The starting design is a 78-residue helical minibinder that lies with its first two helices against a DUF2783 domain-containing protein from Gammaproteobacteria.

Target sequence: MSDLKQTLNCQDPDHIYTRLIDLHRVDDVERSLRINARLILLLANHIGDTRVLEQAFDIADAMERQGEQVNA

Starting binder sequence: MSENQIGILLNVIEGLMPIVVKWIRESGSKKLLNTVMRHLKEVEEGVKKYDSDAAKIYKKQIKRNKKILDELEKELNQ

The two are predicted to dock like this:
């Protein structure tokens, strides 16, 4: 199946969450942005399926737009 | 912990919140809930020494996210 899995699929989600937070223990937003860009491309290459990746891109963008409308 | 670092970490925590709340709700994982709460409390402790306009915003954001997690915790304990 070529759809993005949106239910919990991580085997150790609390460890992954902690590692993501730890990666951003920095004083420099630009470093944080580079870390995320590198991580996204590495994971995207492992996933491989363009349809799945496009769904992830669209959802992430939509979440940001919804947050702007709700918090405004 | 610097005020700039607090802002970066809180931004990441808030960005991940919609996804991680869904994961906690689906899995029932109190371990994941406690992990998220621990990191939010770390940021809360860090911001206490600041009284800037930004720090006031961060404190409000932290309070809202703690309320979300507290309600989720009650849900899991049913």
């Amino acid at each position: 199946m070529s759809d993005l899995k949106q239910t919990l699929n991580c085997q150790d989600p609390d460890h992954i969450y902690t590692r993501l937070i730890d990666l951003h223990r920095v004083d420099d937003v630009e470093r944080s942005l580079r870390i995320n860009a590198r991580l996204i491309l590495l994971l995207a290459n492992h996933i491989g399926d363009t349809r799945v990746l496009e769904q992830a891109f669209d959802i992430a963008d939509a979440m940001e737009r919804q947050g702007e409308q709700v918090n405004a | 912990m610097s005020e700039n670092q607090i802002g970066i970490l809180l931004n990441v925590i808030e960005g991940l919140m919609p996804i991680v709340v869904k994961w906690i709700r689906e899995s029932g994982s109190k371990k994941l809930l406690n992990t998220v709460m621990r990191h939010l409390k770390e940021v809360e402790e860090g911001v206490k020494k600041y009284d800037s306009d930004a720090a006031k915003i961060y404190k409000k954001q932290i309070k809202r996210n703690k309320k979300i997690l507290d309600e989720l915790e009650k849900e899991l304990n049913q």

Binder helix 1 runs from the target's R25 to D28 loop, across H24, L20 and Y17, to its T7 and L8. Helix 2 follows the target helix bearing P13, D14, Y17, T18 and I21. All structures and outcomes here come from computer prediction, not from an assay.

Step 1 swaps I to F at binder position 19, L to A at 32 and E to A at 42. Binder I19 rests on target M63, L32 covers target P13 and D14, and E42 pairs with target R25. In the prediction, these swaps hurt binding badly. No reliable pose emerges, so contacts cannot explain the loss, and the start remains the running best.

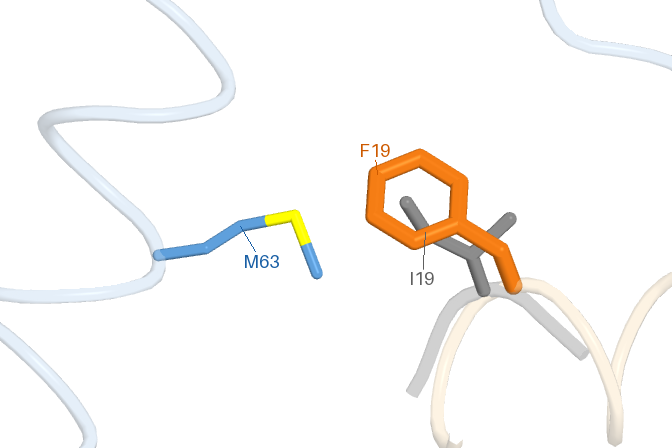
I to F at position 19 beside target M63, with the old side chain gray, the new one orange and target residues blue. Here and below, any dashes link polar atoms that lie close in one sampled model; a bond that most other predictions lack is treated as absent in the text.

Step 2 swaps M to Q at position 17 and V to A at 20, both in helix 1. The methionine has no lasting contact, while the valine leans on target Y17. There is reason to expect that binding becomes neither stronger nor weaker, and the swaps are not kept. The alanine only grazes Y17 and the glutamine finds no partner, suggesting that neither original side chain is essential.

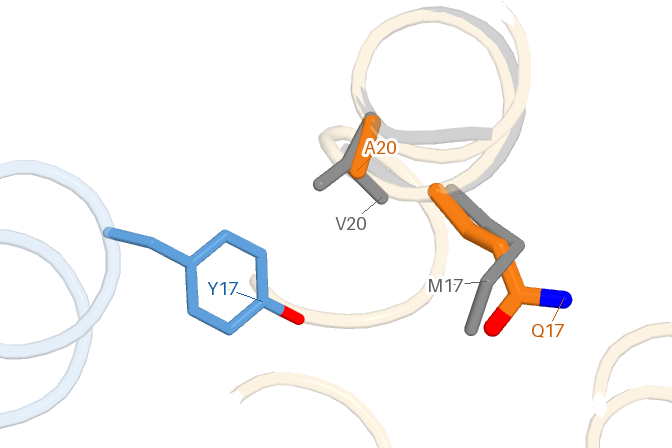
V to A at position 20 and M to Q at 17, with target Y17.

Step 3 swaps V to Q at position 36 and H to Q at 39 in helix 2. Both old residues touch target Y17, and the histidine also meets I21 and hydrogen-bonds to T18. The predicted binding call is a loss. The glutamines form hydrogen bonds to target Y17 and R25, but contact with T18 disappears. These new bonds may not repay replacing a nonpolar side chain and a ring with flexible amides.

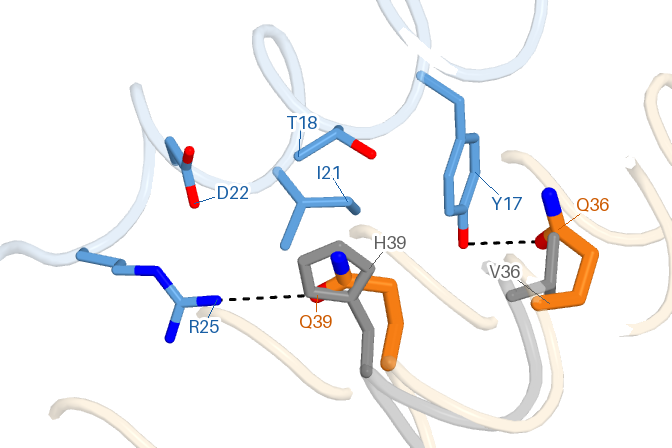
H to Q at position 39 and V to Q at 36, with target Y17, T18, I21 and R25.

Step 4 swaps L to F at position 9 and I to M at 13 in helix 1. The leucine lies against target H24 and R25, and the isoleucine just brushes target Y17 and I21. As modelled, the pair hurts binding. The phenylalanine meets I21 in place of H24, and binder S2 and Q5 lose contacts with the target loop. The rigid ring may unsettle this end of the helix.

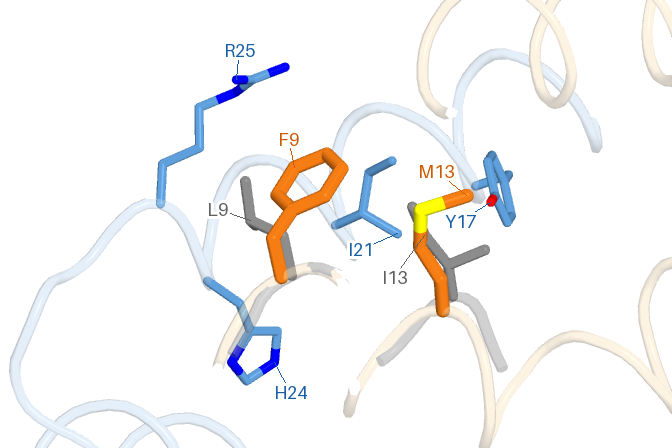
L to F at position 9 and I to M at 13, with target Y17, I21, H24 and R25.

Step 5 swaps V to T at position 12 and L to R at 32. The valine touches target H24, and the leucine target P13 and D14. Binding is expected to be weaker. The threonine stays on H24, while the arginine forms a salt bridge with D14 and leaves P13. Both swaps make a nonpolar contact residue polar, which probably costs more than an exposed ion pair returns.

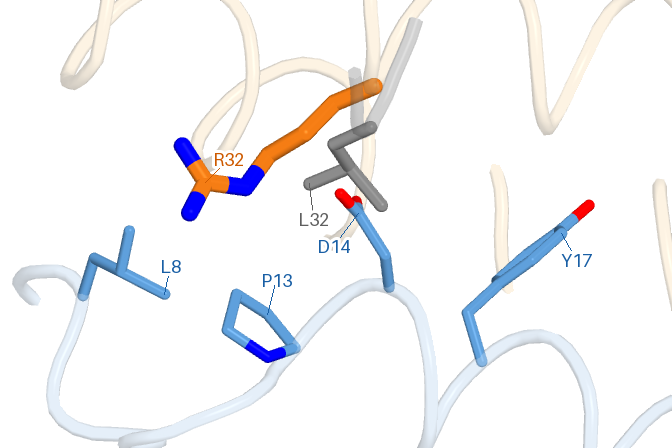
L to R at position 32, with target L8, P13, D14 and Y17.

Step 6 swaps I to M at position 13 and L to F at 32. The isoleucine skims target Y17 and I21, and the leucine sits over target P13 and D14. The computed call is a gain, making this the running best. The methionine settles on I21, and the phenylalanine reaches Y17 while keeping P13 and D14. Broader nonpolar contact is the likely reason, though neither swap is tested alone and the methionine also appeared in the losing pair of step 4.

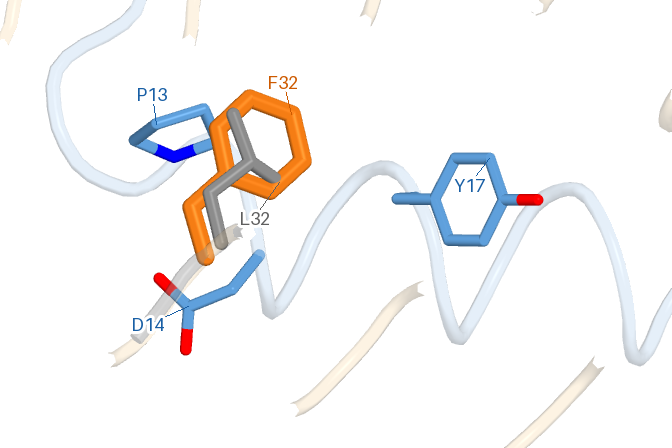
L to F at position 32, with target P13, D14 and Y17.

Step 7 swaps I to E at position 8, K to R at 31 and H to Y at 39. The isoleucine spans target V26 through V29, the lysine pairs with target D14, and the histidine meets target Y17, T18 and I21. Together the swaps hurt predicted binding. The arginine adds a salt bridge to target D12 and the tyrosine a hydrogen bond to target D22, but the glutamate retains only V29. Lost packing, with a negative charge near target D27 and D28, plausibly outweighs the additions.

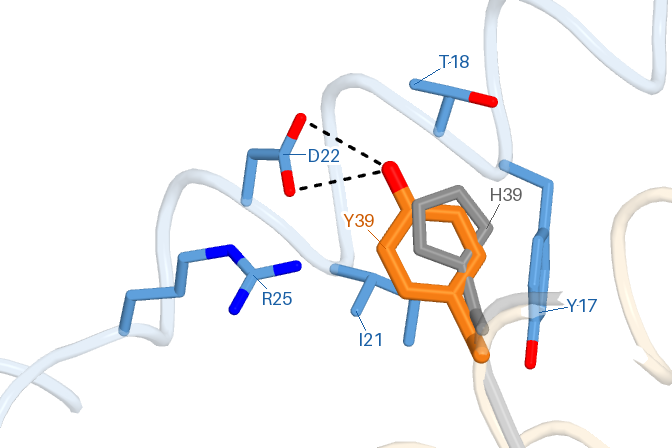
H to Y at position 39, with target Y17, T18, I21 and D22.

Step 8 swaps Q to E at position 5 and L to Q at 9. Binder Q5 touches target R25 and D27 and bonds to the R25 backbone, while L9 rests on target I21, H24 and R25. There is reason to expect stronger binding, and both swaps carry forward. The glutamate lies along target R25, V26 and D27, and the new glutamine hydrogen-bonds to the backbone of I21 and H24. Backbone groups near the end of a helix often lack partners, so an amide may suit this spot.

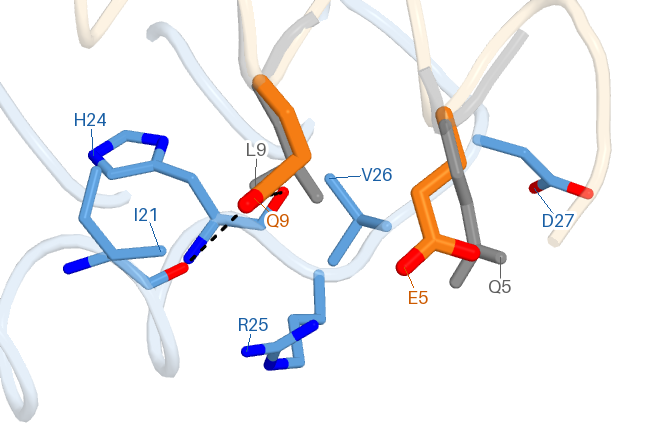
Q to E at position 5 and L to Q at 9, with target I21 and H24 through D27.

Step 9 swaps V to L at position 12, E to R at 42 and N to Q at 65. The valine touches target H24, the glutamate pairs with target R25, and the asparagine in helix 3 has no regular target partner. The modelled call is a gain, and all three join the running best. The leucine reaches target I21 as well as H24, while binder Q65 stays uninvolved. The arginine lies against R25 despite their like charges, and R25 now forms a salt bridge with binder E5. Fuller packing and this change of partner may both contribute.

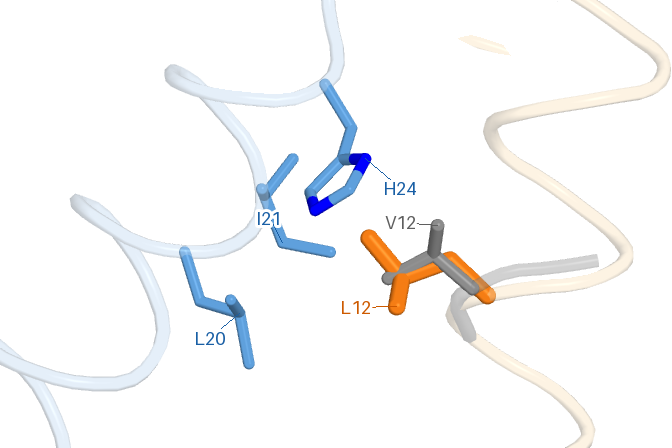
V to L at position 12, with target L20, I21 and H24.

Step 10 swaps W to F at position 23 and R to Q at 42. The tryptophan, late in helix 1, contacts target L8 and C10, and the arginine flanks target R25. The pair hurts computed binding severely. The smaller ring touches target T7 and L8 but misses C10, and the glutamine hydrogen-bonds to R25, which loses its bridge to binder E5. Either change could be responsible.

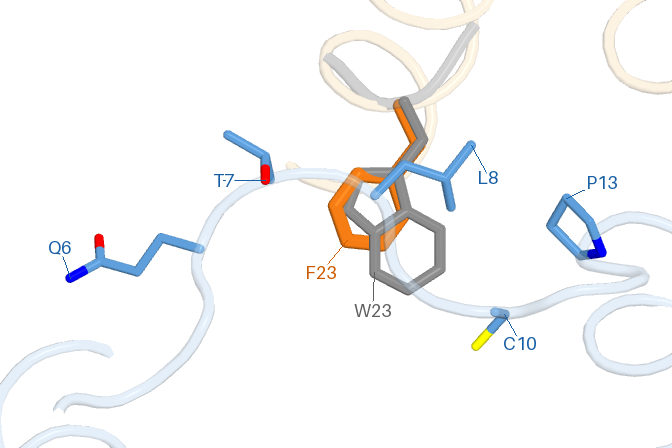
W to F at position 23, with target T7, L8, C10 and P13.

Step 11 swaps I to N at position 8 and T to N at 35. The isoleucine covers target V26 through V29, and the threonine touches target D14. Weaker binding is expected. Binder N8 bonds to the backbone of target H24 and V26, and binder N35 to target D14 and T18, yet the isoleucine's broad packing is gone. As in step 7, a polar side chain seems a poor substitute there.

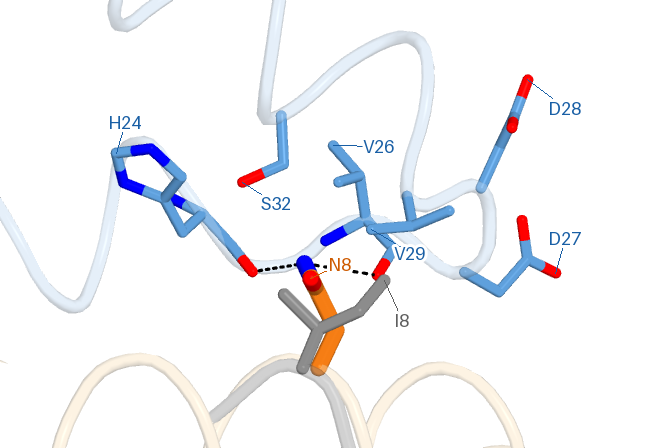
I to N at position 8, with target H24 and V26 through V29.

Step 12 swaps Q to W at position 9 and L to S at 12. Both old residues engage target I21 and H24, the glutamine through backbone hydrogen bonds and the leucine through packing. The predicted call is a large loss. The tryptophan keeps the bond to I21, drops the one to H24 and presses on target R25, whose bridge to binder E5 breaks. The serine touches only H24. Crowding at one site and a gap at the other are plausible causes.

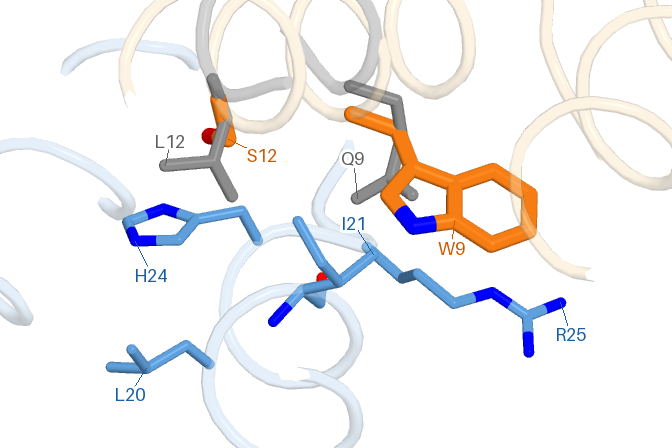
Q to W at position 9 and L to S at 12, with target L20, I21, H24 and R25.

Step 13 swaps E to Q at position 5, Q to L at 9 and R to E at 42, restoring the starting residues there. Binder E5 and R42 both contact target R25, and Q9 bonds to the backbone nearby. In the model, the reversal hurts binding. The salt bridge to R25 returns to position 42 and binder Q5 bonds to the R25 backbone, but the leucine can only rest against target H24 and R25. This fits the idea that the hydrogen bonds from position 9 matter, without isolating them.

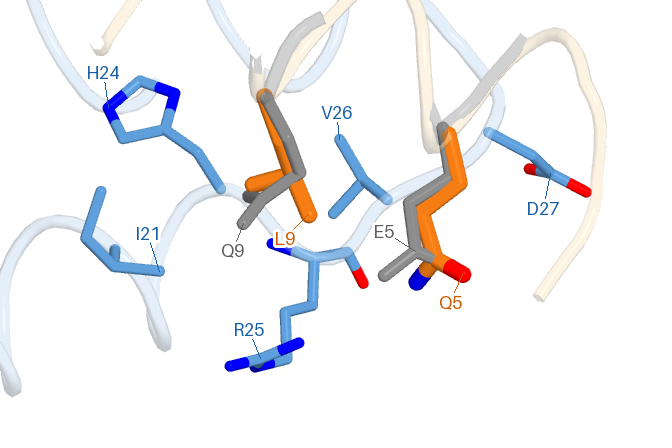
E to Q at position 5 and Q to L at 9, with target I21 and H24 through D27.

Step 14 swaps E to W at position 5, L to F at 16 and R to K at 42. The glutamate follows target R25 through D27, the leucine sits on target Y17 and L20, and the arginine adjoins R25. There is reason to expect much weaker binding. The tryptophan touches only R25, and the lysine keeps the like charge without the packing. The phenylalanine retains the leucine's partners, but binder L12 and M13 leave target I21, perhaps because added bulk displaces helix 1.

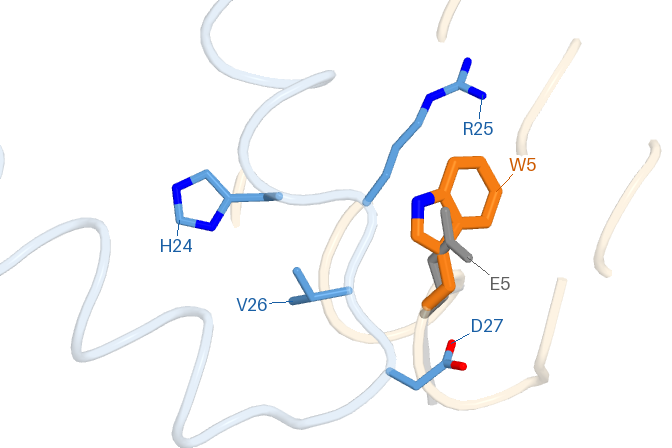
E to W at position 5, with target H24, R25, V26 and D27.

Step 15 swaps E to L at position 5, F to I at 32 and R to Q at 42. The glutamate and arginine share target R25, and the phenylalanine spans target P13, D14 and Y17. The computed call is a heavy loss. The leucine covers the same loop as the glutamate but cannot form a salt bridge, the isoleucine holds only P13, and the glutamine scarcely reaches R25. The interface appears to loosen at both sites.

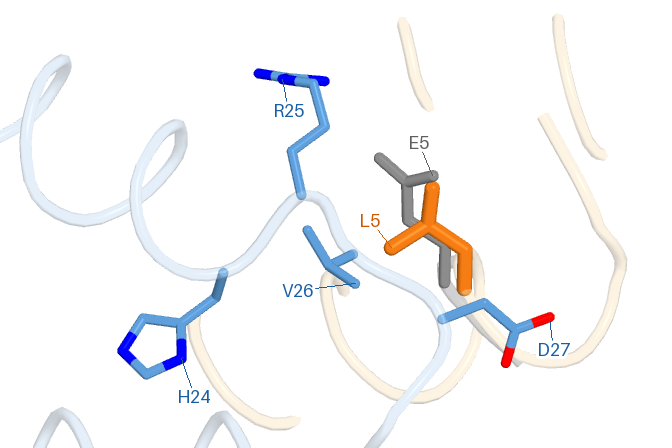
E to L at position 5, with target H24, R25, V26 and D27.

Step 16 swaps L to W at position 16 and W to K at 23. The leucine contacts target Y17 and L20, and the old tryptophan target L8 and C10. These swaps greatly hurt predicted binding. The lysine keeps only L8, and binder K22 loses its bond to the backbone of target Q6. Position 16 retains its partners, but binder L12 and M13 again leave target I21, suggesting too much bulk at 16 as well as too little at 23.

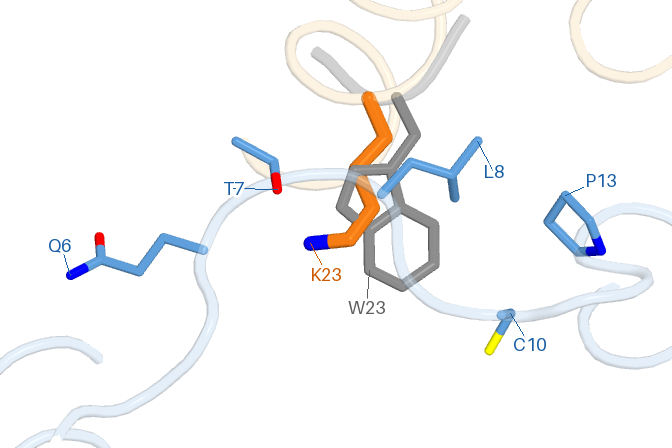
W to K at position 23, with target Q6, T7, L8 and C10.

Step 17 swaps L to F at position 16 and R to N at 42. The leucine lies on target Y17 and L20, and the arginine on target R25. Binding is expected to be far weaker. The ring keeps the same partners, the asparagine makes no lasting contact, and binder P18 leaves target M63. These modest changes do not fully explain so large a loss.

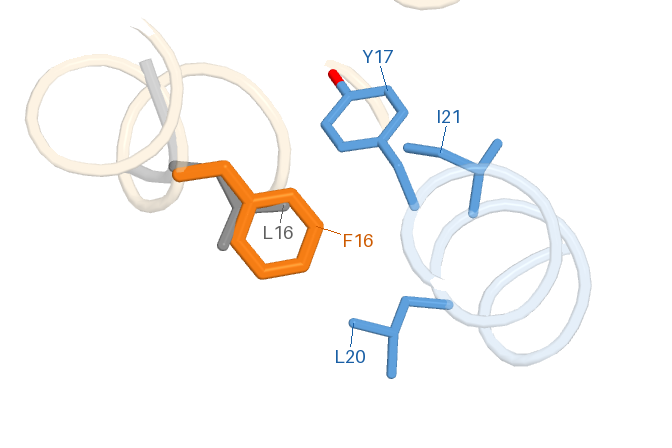
L to F at position 16, with target Y17, L20 and I21.

The best design overall is the one from step 9, predicted to bind far better than the start and with a confidently modelled interface. It carries E5, Q9, L12, M13, F32, R42 and Q65, gathered in steps 6, 8 and 9.

Final binder sequence: MSENEIGIQLNLMEGLMPIVVKWIRESGSKKFLNTVMRHLKRVEEGVKKYDSDAAKIYKKQIKRQKKILDELEKELNQ

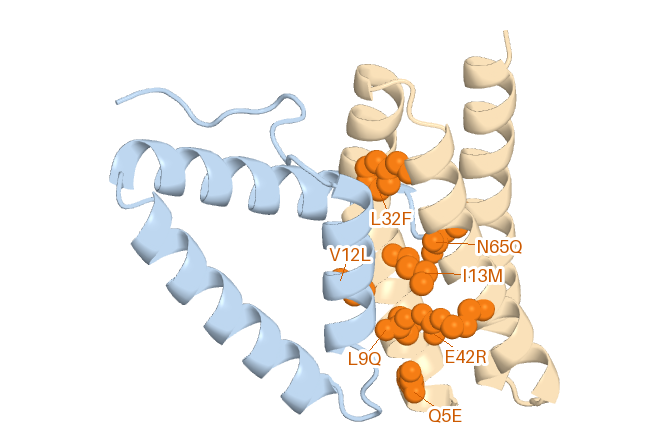
The whole final complex, with the target pale blue, the binder pale orange and the side chains that differ from the start as orange spheres.

Against this target, the predictions favor a closely fitted nonpolar face with well-placed polar groups, though each preference is inferred from swaps made in groups. On helix 1, they favor isoleucine at 8 over target V26 through V29, leucine at 12 and methionine at 13 on target I21, leucine at 16 on target Y17 and L20, and tryptophan at 23 against target L8 and C10. On helix 2, they favor phenylalanine at 32 across target P13, D14 and Y17, with valine at 36 and histidine at 39 retained beside Y17. Around target R25, the preferred set is glutamate at 5 for the salt bridge, glutamine at 9 for the nearby backbone and arginine at 42 for packing. Binder positions 17 and 20 appear more forgiving.

The predictions disfavor polar residues at 8, small polar ones at 12, aromatic bulk at 5, 9 or 16, smaller side chains at 23 or 32, and replacing the arginine at 42 once that set is in place. Extra hydrogen bonds and salt bridges often fail to improve predicted binding when broad nonpolar contact is given up along with them.